User: The target is a DUF4440 domain-containing protein from Actinomycetes: MVKNQLPDAPTEAVEQIEALFEEIYAAWADNDADAFVASYRDDATVVMPGVYHRNKEEIRASMAAGFRGPLKGSRAVDEPMGIRVLGNGTAIVASKAGILMAGESELPAGREVIATWVLVREDGNWFVASYANAPAH

The starting design is a 90-residue minibinder: GEAEIARRAVKNTEKRMEYTMFQLKYAIAMLNFFKGERKKRGGEMTEEDRRNEEYEENRIIQAILKYIELFILYLKLRILYKIFEKMEAQ

Here is the predicted structure of the unmutated complex.
């Protein structure tokens, strides 16, 4: 039966968003701050406990400093829990995530976060408009 | 029971303390990184250096305060757990 949708079958928007995340986290693994923010809006924001970045350049600078310091050799793990594609070209992603420092093979439970991404589509491409996270516990 | 609820709260507080300690260590590492980069340029403080270092110094202070708060909560929950455990065993 070809007509029926499989539960949770990806749509084009979902696939594009998943590809965006792959690019972002590949850039993290390369410790490449410019590539990390390449798909961020110029006015994108990041909010986390003790952290507020007001635009793409602040985000880039923060990541660049991290990659030269304590994030050197790190990678991120991110498991989307849900992707909501809204009308008007907006998507919201909830995910469970964390940072694996250099040499770590598993994420310690105390460092797990839950995150929300707000994405907007412009000219057929998805961009990060906002990211926020909090401790999972 | 109440003992089990207290036990879970103890464990959750332990995880929050681990997260806070990670944040503290990260902020210290960032502060040291910024200071080191400034020293490489001769040590003169620019406005950007001041913002970066003050930002991390504030994160350190806030993490220490949060850790103390969580440790106090942890001790309180450990006491409650022992009380409820004893009461439920009788």
């Amino acid at each position: 039966m070809v007509k029926n949708q499989l539960p949770d079958a990806p749509t084009e928007a979902v696939e594009q968003i998943e590809a965006l995340f792959e690019e972002i986290y590949a850039a993290w693994a390369d410790n490449d701050a410019d590539a990390f923010v390449a798909s961020y809006r110029d006015d994108a924001t990041v909010v986390m406990p003790g952290v507020y970045h007001r635009n793409k350049e602040e985000i880039r600078a923060s990541m660049a400093a991290g990659f030269r310091g304590p994030l050197k050799g790190s990678r991120a793990v991110d498991e989307p829990m849900g992707i909501r594609v809204l009308g008007n070209g907006t998507a919201i992603v909830a995910s469970k995530a964390g940072i694996l420092m250099a040499g770590e093979s598993e994420l310690p439970a105390g460092r797990e976060v839950i995150a929300t991404w707000v994405l907007v589509r412009e000219d057929g491409n998805w961009f990060v408009a906002s990211y926020a996270n909090a401790p999972a516990h | 029971g109440e003992a089990e609820i207290a036990r879970r709260a103890v464990k959750n507080t332990e995880k929050r303390m681990e997260y806070t300690m990670f944040q503290l260590k990260y902020a210290i590492a960032m502060l040291n990184f910024f200071k080191g980069e400034r020293k490489k340029r001769g040590g003169e403080m620019t406005e950007e250096d001041r913002r970066n270092e003050e930002y991390e110094e504030n994160r350190i202070i806030q993490a220490i305060l949060k850790y103390i708060e969580l440790f106090i909560l942890y001790l309180k929950l450990r006491i409650l757990y022992k009380i409820f455990e004893k009461m439920e065993a009788q």

Where do they meet?

Expert: Mostly along the binder's first helix, which lies across several target loops and a helix. Binder Lys15 and Arg16 touch target His137, Glu18 and Tyr19 hydrogen-bond to the backbone of target Gly110, and Tyr19 also rests against target Val113 and Pro135. Binder Phe22 meets target Met101 and Arg111, and Gln23 hydrogen-bonds to the backbone of target Pro49.

Further along, binder Tyr26, Ala29, Met30, Phe33 and Phe34 cover the target's stretch from Ala65 to Leu71, and Glu37 forms a salt bridge with target Arg68. From the binder's second helix, Tyr55 hydrogen-bonds to the target backbone at Gly50 and Tyr52.

All structures and outcomes here are computed predictions, unconfirmed by experiment.

User: What happens if binder Tyr19 goes to Ile and Phe22 to Glu?

Expert: The design is predicted to bind far worse. It cannot be placed reliably on the target, so its new contacts are unknown. Removing two aromatic rings from a largely nonpolar patch and adding a charge is a plausible cause, though the two mutations cannot be separated. The starting design stays.

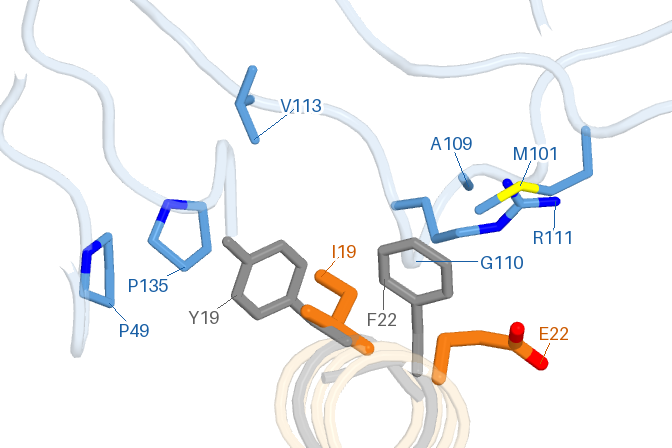
Tyr19 to Ile and Phe22 to Glu, overlaid on the earlier pose near target Met101, Arg111 and Pro135, with old side chains gray, new ones orange and target residues blue. Each close-up shows one of several predicted models, with close polar atoms joined by dashes; some don't hold up in repeat predictions, and the text doesn't count them.

User: What about Phe33 to Val?

Expert: The modelled interface improves greatly, making this the best design so far. Phe33 touched target Ala65 and Arg68. Valine keeps only the Arg68 contact, while binder Glu37 now lies against that arginine as well as pairing with its charge. The smaller side chain may let this end of the helix settle more comfortably.

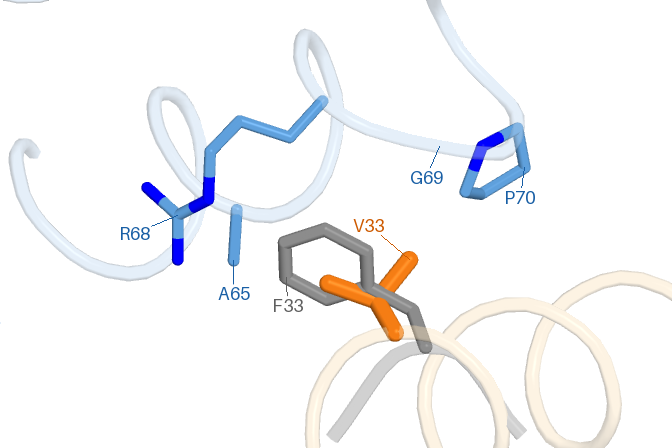
Phe33 to Val beside target Ala65 and Arg68.

User: With Val33 in place, what does Ala29 to Gly do?

Expert: Predicted binding is about the same, so it is not kept. Without its methyl group, this first-helix position only grazes target Pro70, and binder Tyr55 loses its hydrogen bond to target Tyr52. Neither contact appears decisive.

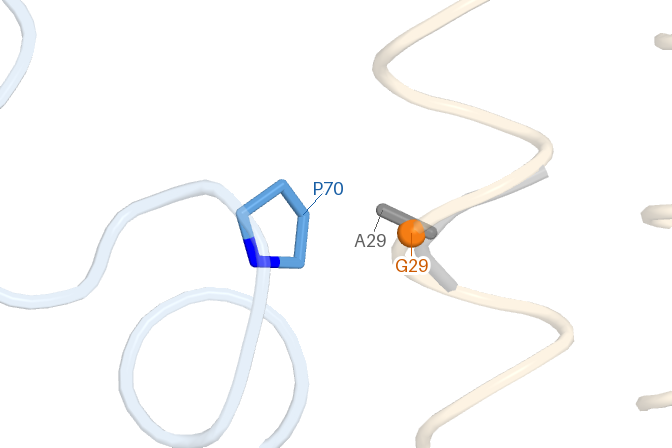
Ala29 to Gly next to target Pro70.

User: And Tyr19 to Ile with Arg59 to Tyr?

Expert: This pair is expected to hurt badly and is dropped. In the best design so far, Tyr19 rests on target Pro135, while Arg59, in the second helix, just brushes target Gly50 and Val51. The variant has no dependable pose to inspect. Both designs with Ile19 fare very poorly, which casts suspicion on it without isolating it.

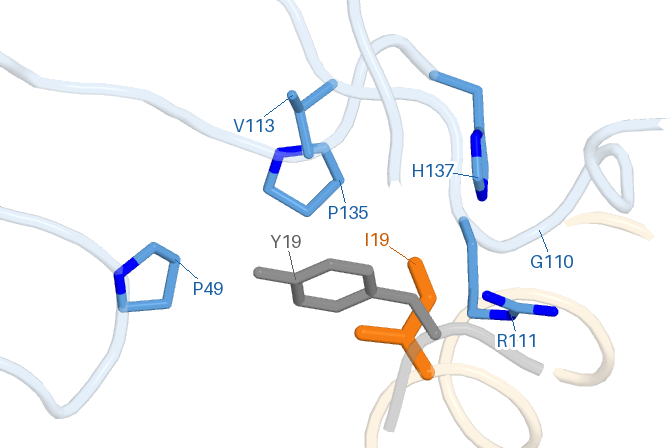
Tyr19 to Ile near target Gly110, Val113 and Pro135.

User: How about Arg16 to Leu with Tyr19 to Trp?

Expert: The modelled interface deteriorates, and neither mutation is kept. Leu16 lies against target His137, which Arg16 only skims in the best design so far. Trp19 reaches target Gly110 and Arg111 as well as Pro135, and binder Lys15 gains a backbone hydrogen bond with target His137. These added contacts do not explain the decline.

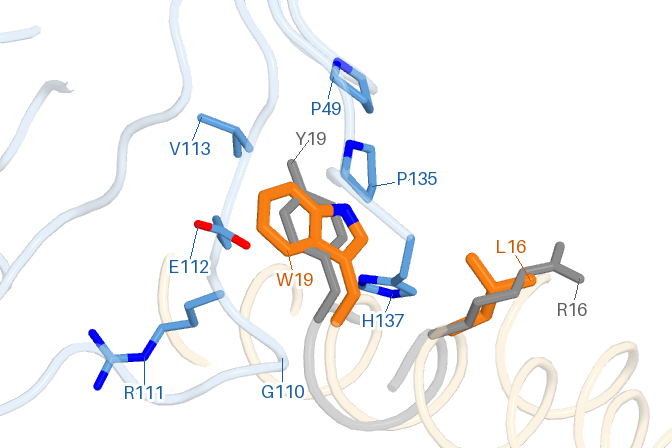
Arg16 to Leu and Tyr19 to Trp near target Gly110, Arg111, Pro135 and His137.

User: What comes of Lys15 to Leu with Arg59 to Gln?

Expert: This design is predicted to bind better and becomes the best so far. Lys15 touched only target His137, whereas leucine also meets Ala109 and Gly110, and a branched nonpolar side chain plausibly suits those small loop residues. Gln59 remains marginal, near target Gly50. The gain belongs to the pair, and comes despite binder Met30 losing contact with target Gly66 and binder Tyr55 losing its bond to target Tyr52.

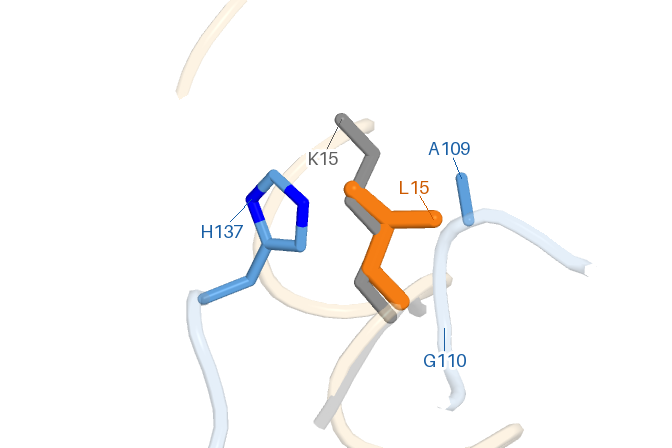
Lys15 to Leu beside target Ala109, Gly110 and His137.

User: What does Tyr19 to Val do by itself?

Expert: The modelled interface deteriorates sharply, so tyrosine stays. Valine touches target Gly110 instead of Pro135. Binder Leu15 and Glu18 both lose contact with that glycine, including Glu18's hydrogen bond. This single mutation shows that position 19 matters, perhaps because tyrosine's size and shape let it reach the proline while keeping its neighbours seated.

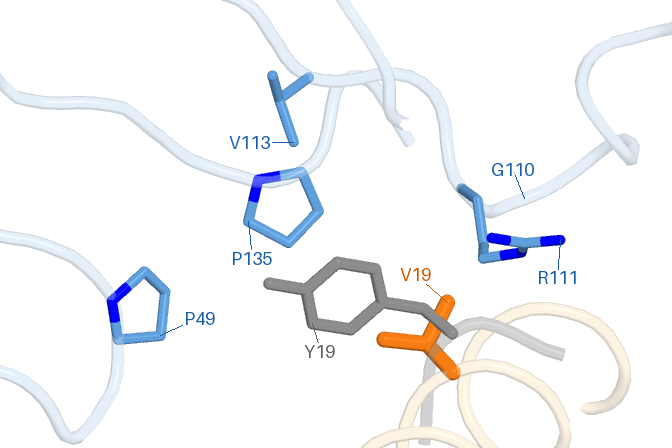
Tyr19 to Val near target Gly110 and Pro135.

User: And Ala29 to Gly together with Tyr55 to His?

Expert: Together they are expected to help, and both are carried forward. Gly29 again has little contact with target Pro70, and His55 makes the same hydrogen bond to the backbone of target Gly50 as tyrosine did. Since Gly29 alone changed little in an earlier design, histidine is the likelier contributor. Its smaller ring may fit the loop better, but the contacts show no clear reason.

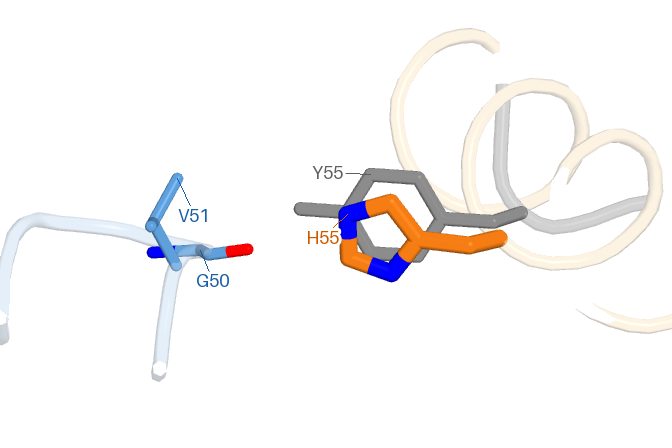
Tyr55 to His beside target Gly50 and Val51.

User: What about Tyr26 to Gly with Glu37 to Gln?

Expert: The design is predicted to bind much worse and is set aside. Tyr26 covered target Pro70 and Leu71, and Glu37 paired with target Arg68, but neither replacement keeps a lasting contact. Lost nonpolar burial, the missing salt bridge and glycine's tendency to loosen a helix could each contribute.

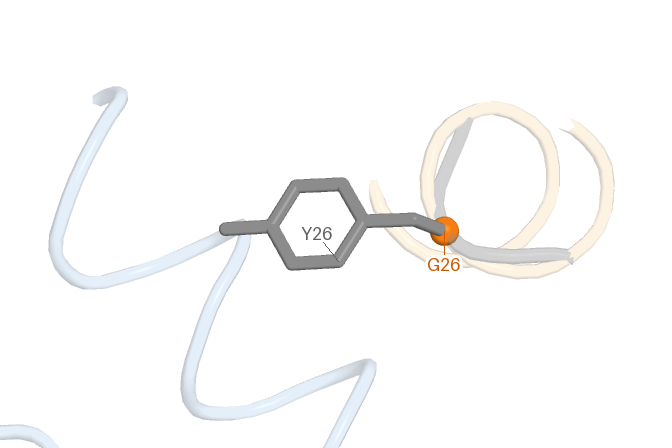
Tyr26 to Gly, with the old binder overlaid on the new pose and no target residue near enough to draw.

User: How does Leu15 to Phe fare?

Expert: The modelled interface holds about level, and leucine stays. Phenylalanine touches the same target residues, Ala109, Gly110 and His137, so the extra bulk seems to add nothing.

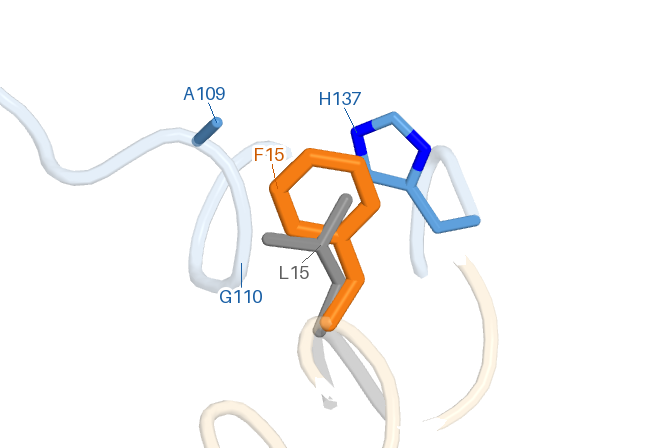
Leu15 to Phe beside target Ala109, Gly110 and His137.

User: What about Arg16 to Tyr with Phe22 to Glu?

Expert: These mutations are expected to hurt and are not kept. Tyr16 retains contact with target His137, adds a backbone hydrogen bond there and reaches target Pro135. Glu22 forms a salt bridge with target Arg111 but gives up target Met101. Meanwhile, binder Leu15 loses target Ala109 and Gly110, and binder Glu18 loses its bond to that glycine. The new polar contacts apparently fail to repay these losses, though either mutation could be responsible.

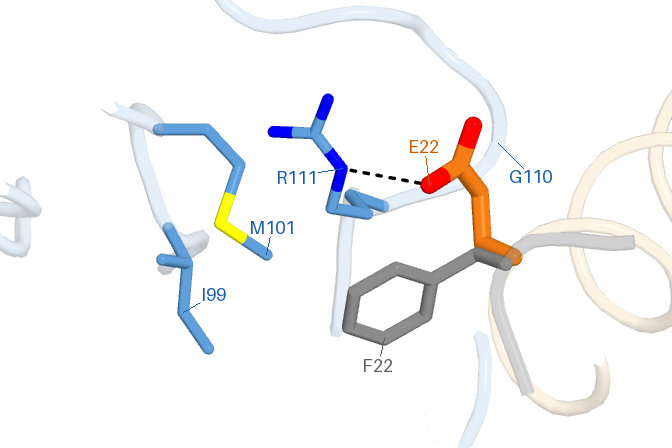
Phe22 to Glu near target Ile99, Met101 and Arg111.

User: And Lys39 to Leu?

Expert: Predicted binding is essentially unchanged, so lysine remains. This first-helix position does not consistently reach the target with either side chain.

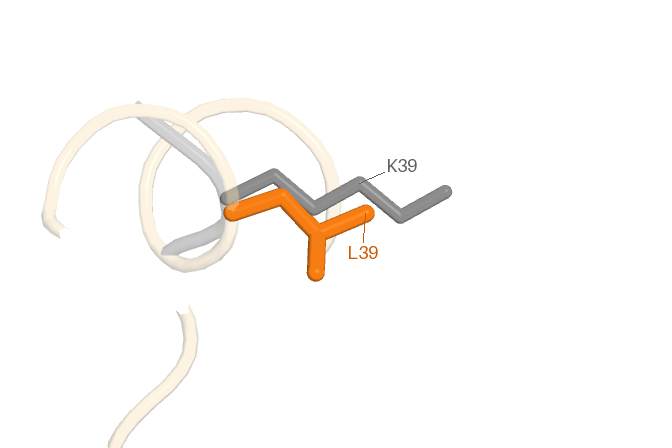
Lys39 to Leu, with no target residue close enough to show.

User: What does Tyr26 to Phe do?

Expert: It is expected to make little difference, and tyrosine is retained. Either ring lies against target Pro70 and Leu71, suggesting that the hydroxyl is dispensable on this nonpolar surface.

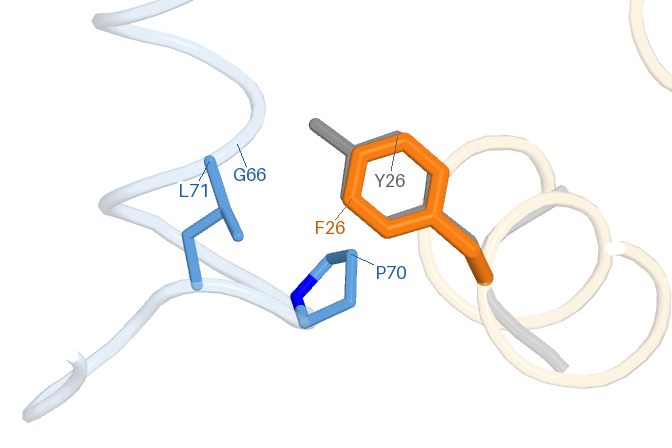
Tyr26 to Phe beside target Pro70 and Leu71.

User: How about Gly29 to Ile with Val33 to Glu?

Expert: The modelled interface deteriorates greatly, and the pair is discarded. Ile29 presses against target Gly69 and Pro70, where glycine made scant contact, and Glu33 touches target Gly69 as well as Arg68, without a salt bridge. Elsewhere, binder Tyr19 gains contact with target Gly110, while binder His55 loses its bond to target Gly50. Larger side chains here may shift the binder and disturb distant contacts.

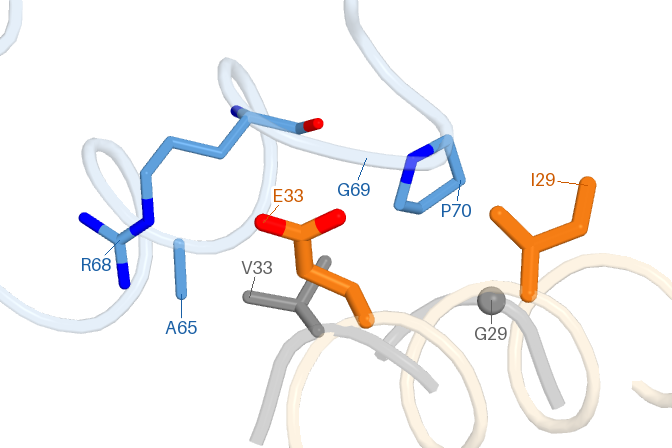
Gly29 to Ile and Val33 to Glu near target Arg68, Gly69 and Pro70.

User: What happens with Phe22 to Met and Val33 to Phe?

Expert: This design is predicted to bind worse, so the best so far stands. Met22 keeps target Arg111 but loses Met101. Phe33 spreads beyond target Arg68 to Ala65 and Gly69, and binder Arg16 loses target His137. The result fits the earlier preference for valine at 33, although losing the ring at 22 may also cost something.

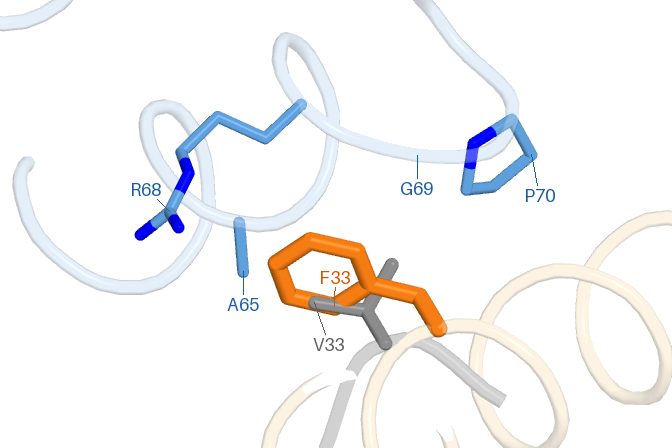
Val33 to Phe beside target Ala65, Arg68 and Gly69.

User: And Arg51 to Glu?

Expert: The modelled interface is much as before, and the mutation is not adopted. Neither side chain at this second-helix position stays in touch with the target, which probably explains why reversing the charge matters so little.

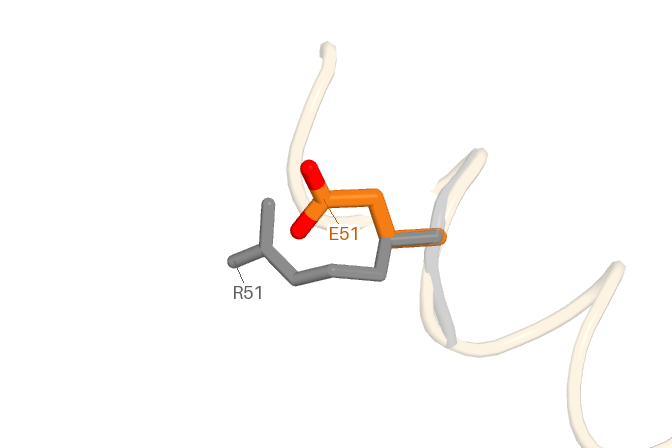
Arg51 to Glu, with no target residue within drawing range.

User: Which design is best overall?

Expert: It carries Lys15 to Leu, Ala29 to Gly, Phe33 to Val, Tyr55 to His and Arg59 to Gln. It is predicted to bind far better than the start, with a confidently modelled interface.

Its sequence is: GEAEIARRAVKNTELRMEYTMFQLKYAIGMLNVFKGERKKRGGEMTEEDRRNEEHEENQIIQAILKYIELFILYLKLRILYKIFEKMEAQ

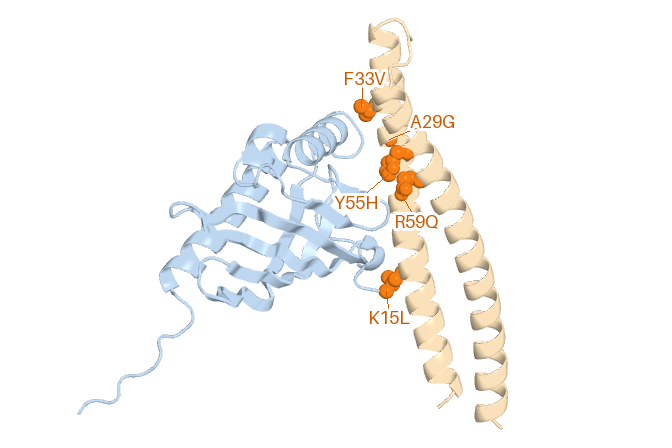
The final complex, with the target pale blue, the binder pale orange and side chains that differ from the start as orange spheres.

User: What does this target want from a binder?

Expert: The predictions favor a helix with a mostly nonpolar face, aromatic in the middle. Binder Tyr19 against target Pro135 is the best-supported ring, since every design with Ile, Val or Trp there fares worse. They also favor Phe22 against target Met101 and Arg111, and Tyr or Phe at 26 over target Pro70 and Leu71, though those rings are only removed in paired mutations. Leu or Phe at 15 suits target Ala109, Gly110 and His137.

Facing target Arg68 to Pro70, the predictions favor small binder side chains: Gly or Ala at 29 and Val at 33. The best design also keeps polar links from binder Glu18 and His55 to the target backbone at Gly110 and Gly50, and from binder Glu37 to target Arg68.

They offer no gain from the changes at binder positions 39 and 51, away from the interface, and they argue against stripping the central rings, crowding positions 29 and 33, or taking extra contacts as proof of a better fit.